The target is an Fe/B12 periplasmic-binding domain-containing protein from an Alphaproteobacteria bacterium.

Target sequence: MYFNKQTKIISLNATTFEEICSEIKMIGKEVNKIEVAERLIQVANNKKNNLIKKKFNKKLLLLEWIDPYFSPGHWIPEQIEMAGFQSVVGKKGEKSVELSAEKINELNPDYIGLICCGYNLEENKLFANKLYEDSRINNLDAIKNEQVFAFDSNSYFSRPSLRIMDGAEQLREAIIYSNKNNHCKRNY

Starting minibinder sequence: MSRRERRRRRAFLRFYFFVLRAILDDKDLDDDDDDDDDDSRLSPGYDAELNFDSGTLIITRRRR

This is the structural model for those sequences.
């Protein structure tokens, strides 16, 4: 049996982990490989289930932009919660939100992470200098105590992939288990 | 659209080429090769393109 050429159009607008999985299933269905798509989603769910076993009762603020400051939306609040932290701003499925210096001080996070959109780990580490030098926020305990971390946003936070579970794991490894590669020292 | 939003949208859409290739080839998405610029070619029988303005993935199945 032969198939004629046919075109399928898939709308891609996921904003949550659940919606990412639905879009992966949709792609699998359109190419008659739904079982492969479901296996890939199960790998991600297994990682999630291992991550959610621990909670740390600590507030984590992620910044997806500086000057001005933005908190992330979409699936990134889920990554924070899966890592075991309290997400202090932003709700899953919602857009990113601009933050004033006053709001950041009010939130008073225990840890600050840099995930500027489309930047890698080394680029995000350089942005930490702006936090340390910003007199509007640099009296926060988290900044005074150098509880500032950077991540490869492009690979692990900006994309709607299984890597978002790896991104959540990296938040925990950097902050709780002291992986020094992500730590941003003053004057870096 | 802001520079921040454009960068996220491009990364979002380019990833779906990687997903499509992984599904067609029955490969694991944990592979770190998604930065490969050879995303214009898919496994036999398929062509694909992204429409960044509409946020759509267009898959064309070629005749067998």
């Amino acid at each position: 049996m032969y198939f004629n050429k046919q075109t399928k159009i898939i709308s891609l607008n996921a904003t949550t982990f659940e919606e990412i999985c639905s879009e992966i299933k949709m792609i699998g269905k359109e190419v008659n490989k739904i079982e492969v798509a479901e296996r890939l989603i199960q790998v991600a769910n297994n990682k999630k289930n291992n991550l959610i076993k621990k909670k740390f009762n600590k507030k984590l603020l992620l910044l997806e932009w500086i000057d001005p400051y933005f908190s992330p939306g979409h699936w990134i609040p889920e990554q924070i919660e899966m890592a075991g932290f309290q997400s202090v701003v932003g709700k899953k499925g919602e857009k990113s939100v601009e933050l004033s210096a006053e709001k950041i001080n009010e939130l008073n996070p225990d840890y600050i992470g840099l995930i500027c959109c489309g930047y890698n780990l080394e680029e995000n580490k350089l942005f930490a200098n702006k936090l340390y030098e910003d007199s509007r926020i640099n009296n926060l305990d988290a900044i005074k105590n150098e509880q500032v971390f950077a991540f490869d946003s492009n690979s692990y936070f900006s994309r709607p992939s299984l890597r978002i579970m790896d991104g959540a794991e990296q938040l925990r490894e950097a902050i709780i288990y002291s992986n020094k590669n992500n730590h941003c020292k003053r004057n870096y | 659209m802001s520079r921040r939003e454009r960068r996220r949208r491009r990364a979002f859409l380019r990833f779906y080429f990687f997903v499509l290739r992984a599904i067609l080839d029955d490969k694991d998405l944990d592979d770190d090769d998604d930065d490969d610029d050879d995303d214009s070619r898919l496994s036999p029988g398929y062509d694909a393109e992204l429409n960044f303005d509409s946020g759509t993935l267009i898959i064309t199945r070629r005749r067998r």

All structures and outcomes here are computed rather than measured, so real binding may differ.

## Step 1: Positions 16 and 34

With Y16F/D34Q, predicted affinity rises sharply over the starting design. The start has no dependable placement on the target, so there are no old contacts to compare. Now F16, on the binder's first helix, lies against target residues L12, I20, E23, I27 and P160. This patch is mostly nonpolar and plausibly suits a ring without tyrosine's hydroxyl. In a binder loop, Q34 rests on target R163 and makes a backbone hydrogen bond to target R159. Either swap could be responsible, and both are carried forward.

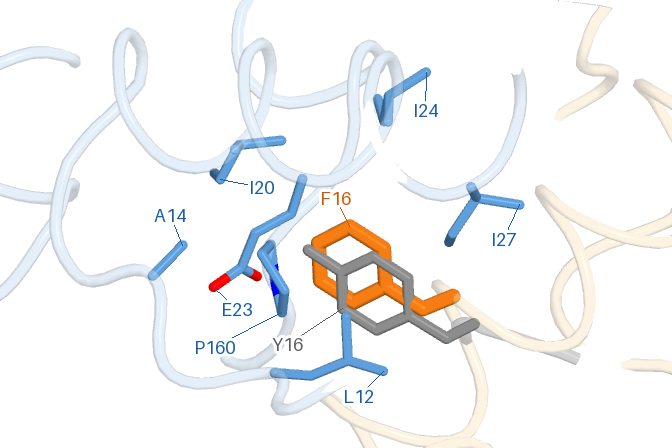
Y16F beside target L12, I20, E23, I27 and P160, with the old side chain in gray, the new one in orange and target residues in blue. These views use one predicted model apiece and draw its polar contacts as dashes; the description keeps to bonds found in a majority of the models.

## Step 2: Positions 15, 34 and 57

F15L/Q34N/L57Y scores far below the best design so far in silico, and the binder no longer settles into a clear position. Before the swaps, binder F15 covers target I24, P160 and S161, while Q34 touches target R159 and R163. Binder L57, on the second strand, pairs its backbone with target I10 and contacts target L12 and I27. Leucine may cover too little, asparagine may be too short, or tyrosine may crowd the strand. All three are dropped.

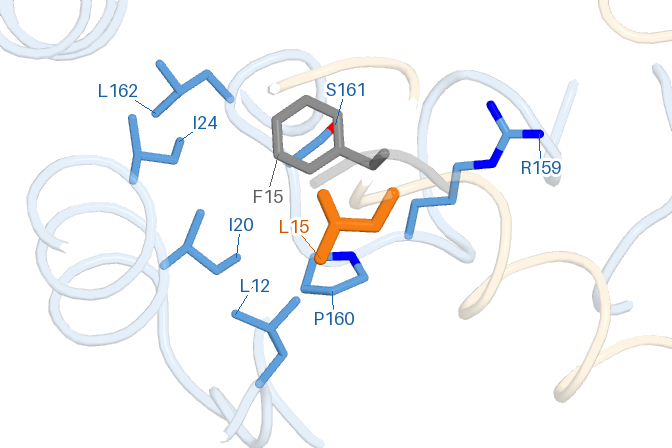
F15L with target residues including I24, P160 and S161.

## Step 3: Positions 8, 16 and 24

R8F/F16H/L24N is expected to hurt badly and is discarded. No reliable complex emerges. Binder R8 only grazes the target around H74, but F16 fills the nonpolar patch and L24 leans on target V31. Histidine and asparagine bring polar groups to those hydrophobic contacts, where they would have to shed water with little in return. That is a likely cost, though R8F may contribute too.

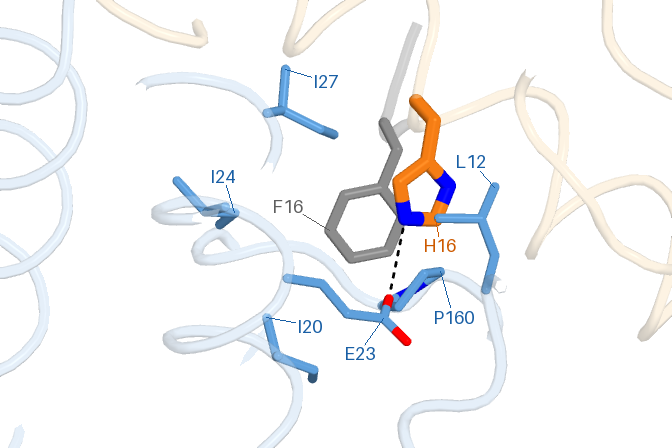
F16H among target L12, I20, E23, I24, I27 and P160.

## Step 4: Positions 24, 29 and 56

Predicted affinity falls steeply with L24F/L29I/T56V, and the binder's placement becomes uncertain. In the best design so far, which stays unchanged, binder L24 meets target V31, loop residue L29 meets target L40 and L162, and strand residue T56 meets target I9 and I10. All the replacements are hydrophobic, so that property alone is not enough. The larger ring at 24 or the shifted branch at 29 may fit poorly, and valine at 56 gives up a hydroxyl.

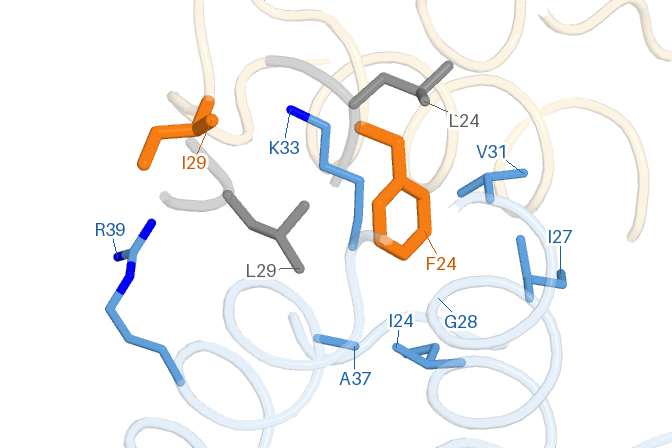
L24F and L29I near target I27, V31, K33, A37 and R39.

## Step 5: Positions 24, 30 and 35

L24M/D30A/D35G underperforms by a wide margin in silico and is set aside. Binder M24 still touches target V31, and position 30 has no lasting target contact either way. The clearest local loss is the salt bridge from binder D35 to target R159, which glycine cannot make.

Nearby contacts shift too. Binder D32 gains a salt bridge to target R163, but D31 loses its backbone hydrogen bond to that arginine and F15 leaves target I24. Removing two acids from a loop beside target arginines may unsettle this whole region.

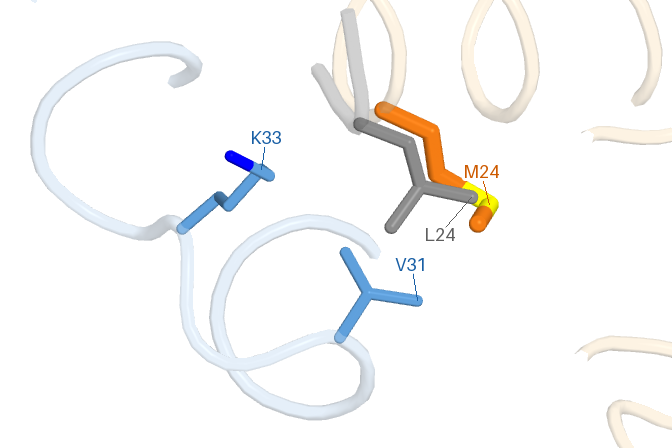
L24M next to target V31 and K33.

## Step 6: Positions 4, 8 and 15

The modelled affinity of R4K/R8F/F15A falls far short of the best design so far, and no well-defined binding mode remains. Binder R4 had formed a salt bridge with target E64 and a hydrogen bond with target S96, while lying along target W65, F70 and C117. Lysine keeps the charge but offers fewer hydrogen-bonding options. Alanine at 15 removes the ring covering target I24, P160 and S161, and R8F replaces a light contact with a hydrophobic group. The lost ring is a plausible cause, but the swaps cannot be separated, and none is kept.

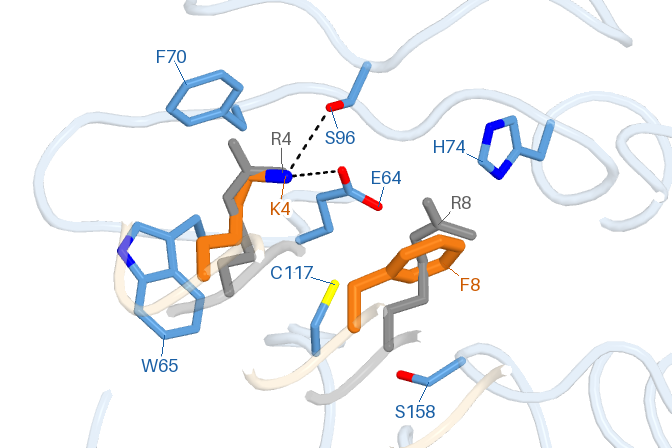
R4K and R8F near target E64, W65, F70, H74, S96 and C117.

## Step 7: Positions 12 and 31

F12R/D31E lowers predicted affinity and is not adopted. On the binder helix, F12 spans target L12, N13, A14, W75 and P160, whereas arginine retains only N13 and P160. A charge probably suits this largely nonpolar surface poorly.

In the binder loop, D31 has a salt bridge and a backbone hydrogen bond to target R163, but sits near the like charge of target D166. The longer E31 still touches R163 and instead hydrogen bonds to target S161 and the backbone of target L162. The balance of that exchange is unclear from this pair.

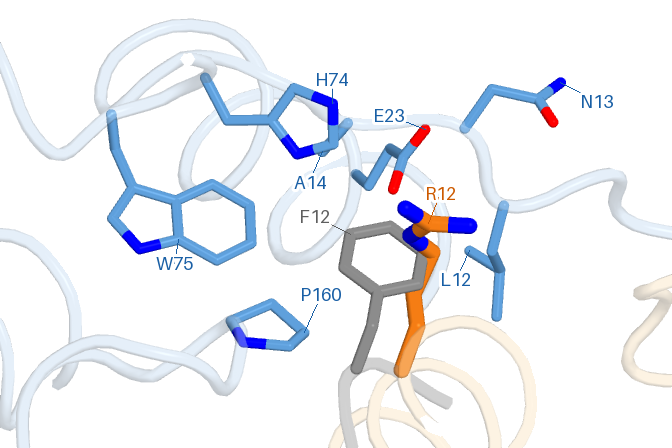
F12R with target L12, N13, A14, W75 and P160.

## Step 8: Positions 7, 16 and 56

R7K/F16Y/T56V scores well below the best design so far in the prediction and is rejected. Binder R7 hydrogen bonds to the backbone of target G118, while lysine merely brushes that area. Y16 gains a hydrogen bond to target E23 but loses contact with target I20, and V56 only skims target I9 and I10. Binder D35 also loses its salt bridge to target R159.

A new hydrogen bond need not make up for looser packing. The result agrees with step 1 in suggesting phenylalanine over tyrosine at 16, although neither step tests that swap alone.

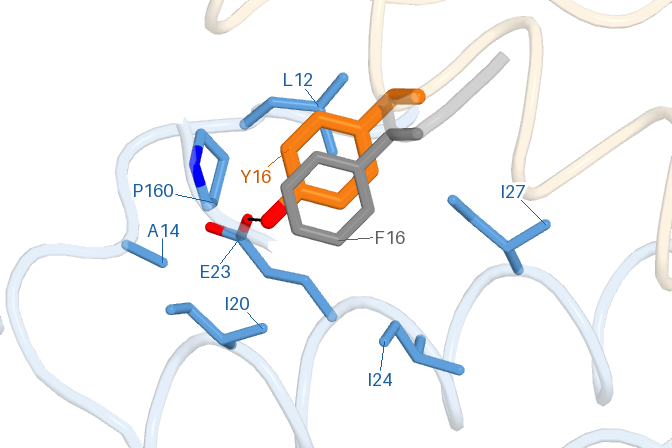
F16Y beside target L12, I20, E23, I27 and P160.

## Step 9: Positions 7 and 57

R7T/L57I underperforms in silico, so neither swap stays. Threonine at binder position 7 loses the hydrogen bond to target G118, presumably because it is too short. Binder I57 keeps the backbone pairing with target I10 and the contact with target L12, but no longer reaches target I27. Isoleucine branches closer to the backbone than leucine, which could explain this. Elsewhere, binder T56 picks up target S11, while D31 loses its backbone hydrogen bond to target R163.

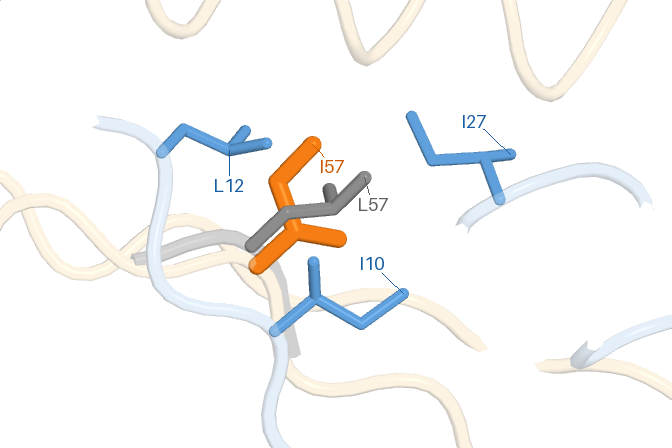
L57I against target I10, L12 and I27.

## Step 10: Positions 4, 12 and 31

R4K/F12M/D31E outperforms the best design so far in silico, and all three swaps are carried forward. Binder K4 keeps only the salt bridge to target E64, and neighboring E5 gains one to target K95. Binder M12 stays on target L12, A14 and P160 while releasing N13 and W75. Binder E31 gives up the salt bridge to target R163 but hydrogen bonds to target S161 and to the backbones of L162 and R163. It also avoids the close approach to target D166.

D31E also appears in step 7, so the contrast suggests that a nonpolar methionine suits position 12 better than arginine, though R4K differs as well. R4K, in turn, appears in step 6, a reminder that a losing combination can contain a usable swap.

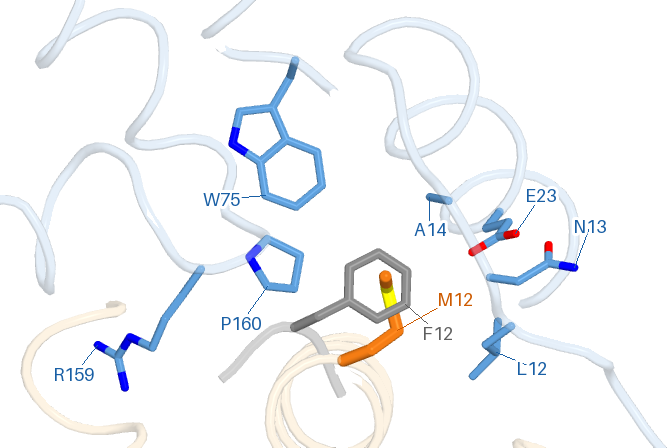
F12M with target L12, N13, A14, W75 and P160.

## Step 11: Positions 8, 57 and 59

R8W/L57I/I59N brings a large fall in predicted affinity and is abandoned. The model cannot place this variant with confidence. Beforehand, binder R8 rests on target H74, L57 contacts target L12 and I27, and I59 pairs its backbone with target K8 while touching target V31. Asparagine is polar and less inclined to form a strand than isoleucine, so it could weaken both roles of position 59. Tryptophan's bulk and the altered shape at 57 may add to the cost.

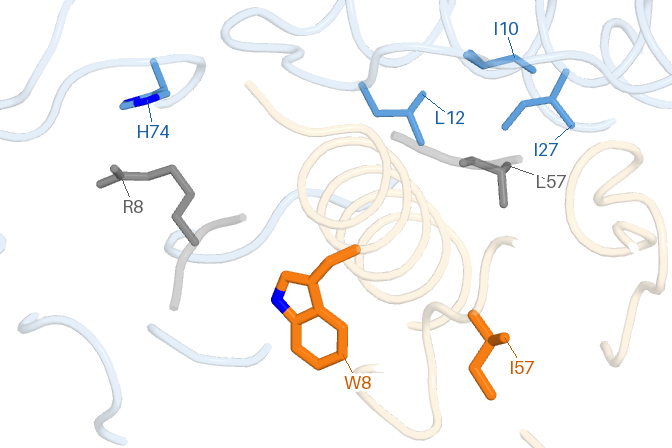
L57I and R8W, laid onto the earlier design's pose, with target I10, L12, I27 and H74.

## Step 12: Positions 32, 59 and 63

D32Q/I59M/R63T is expected to hurt considerably, leaving the best design so far in place. Neutral glutamine loses the salt bridge from binder D32 to target R163. Near the binder's end, T63 still hydrogen bonds to the backbone of target N4, but the backbone-to-backbone bond made by R63 is gone. Binder M59 keeps its pairing with target K8 and its contact with V31, and adds target I10 and E30. These extra contacts do not rescue the design, perhaps because of the lost charge pair or methionine's weaker preference for strands.

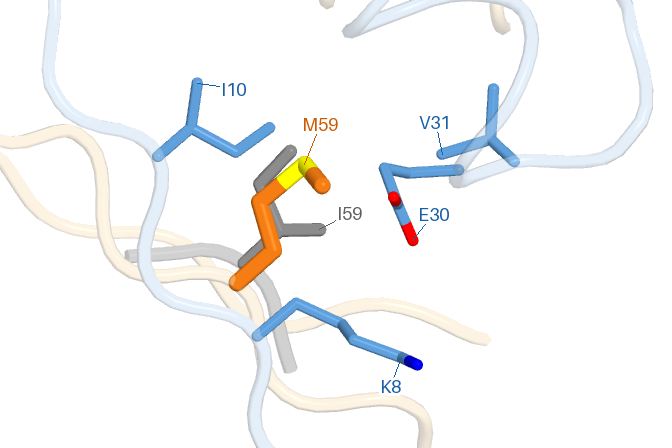
I59M near target K8, I10, E30 and V31.

## Step 13: Positions 16, 27 and 57

With F16L/K27Y/L57F, computed affinity drops heavily and the binder loses its defined position. Binder K27 has only slight contact with target R39 and L40. In contrast, binder F16 and L57 both press on target L12 and I27, with F16 also covering target I20, E23 and I24. Exchanging their side chains keeps the overall chemistry but may leave a gap by the helix and crowd the strand. The new tyrosine could also play a part. The swaps are discarded.

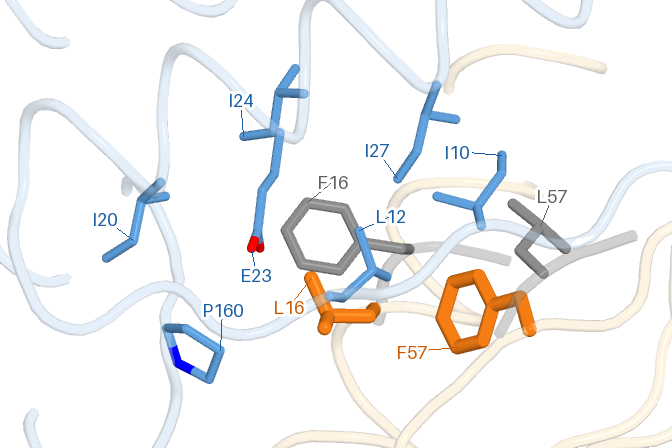
L57F and F16L around target I10, L12, I20, E23, I24 and I27.

## Step 14: Positions 11, 44 and 61

Predicted affinity rises with A11D/P44G/R61P, and the three swaps are kept. Binder D11 touches target R159 as alanine did. Its negative charge may complement the arginine, although no salt bridge is seen. Loop position 44 has no persistent target contact before or after. At the end of the binder's second strand, P61 gives up the backbone hydrogen bond to target Q6 and nestles against target K5 and Q6 instead, possibly stiffening this segment. Binder L20 also gains contact with target V31. These modest changes do not clearly explain the gain.

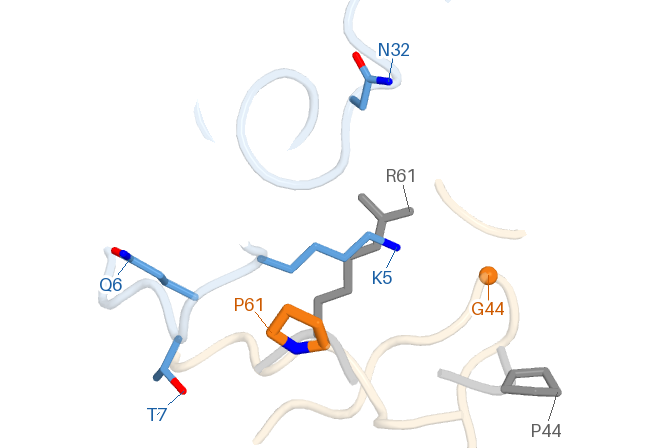
R61P and P44G, with target K5, Q6, T7 and N32.

## Step 15: Positions 5, 15 and 59

E5S/F15M/I59V scores far below the best design so far in silico and is not retained. Serine loses the faint contact of binder E5 with target K95. Binder M15 holds on to target P160 and S161 but trades I24 for R159. The shorter V59 keeps its backbone pairing with target K8 yet no longer reaches target V31. Binder E31 also loses its hydrogen bonds to target S161 and L162, while L29 gains contact with target L40. Thinner hydrophobic packing and a disturbed loop together could account for the result.

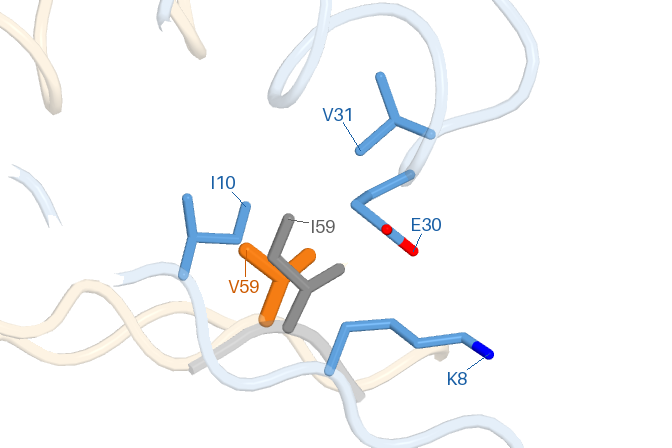
I59V near target K8, I10, E30 and V31.

## What the target wants

The best design overall comes from step 14 and carries R4K/A11D/F12M/Y16F/D31E/D34Q/P44G/R61P. Its predicted affinity is far above that of the start, and its interface is modelled with confidence.

Final sequence: MSRKERRRRRDMLRFFFFVLRAILDDKDLDEDDQDDDDDSRLSGGYDAELNFDSGTLIITPRRR

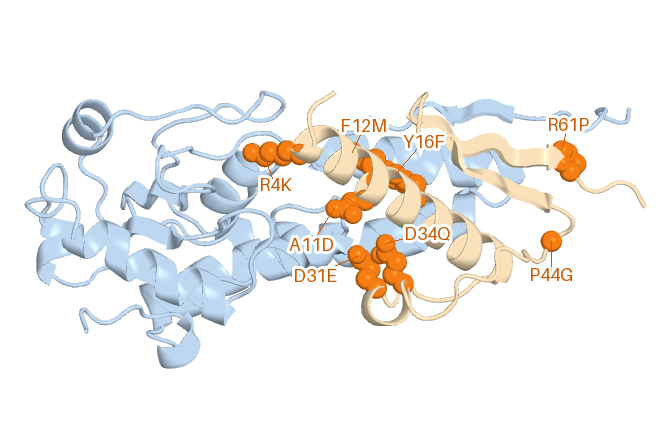
The whole final complex, with the target in pale blue, the binder in pale orange and side chains that differ from the start as orange spheres.

The predictions favor a nonpolar helix face against target L12, I20, I24, I27, V31 and P160. On the binder, that means phenylalanine at 15 and 16 and a hydrophobic residue such as methionine at 12, supported by V19, L20, I23 and L24. Alongside it, binder G55, L57 and I59 pair their backbones with target L12, I10 and K8. Leucine at 57 and isoleucine at 59 also reach target I27 and V31, joining the strand to the hydrophobic patch.

Around this core, the predictions favor complementary charges: binder K4 with target E64, binder D26 with target R39, and binder D32 with target R163. Glutamate at binder position 31 suits the hydrogen-bonding groups of target S161 to R163.

Because every step combines swaps, advice on any single position remains an inference. The predictions disfavor polar or charged residues in the nonpolar patch, smaller side chains at 15 and 16, reshaped ones at 57 and 59, and removal of the loop acids that meet the target's arginines.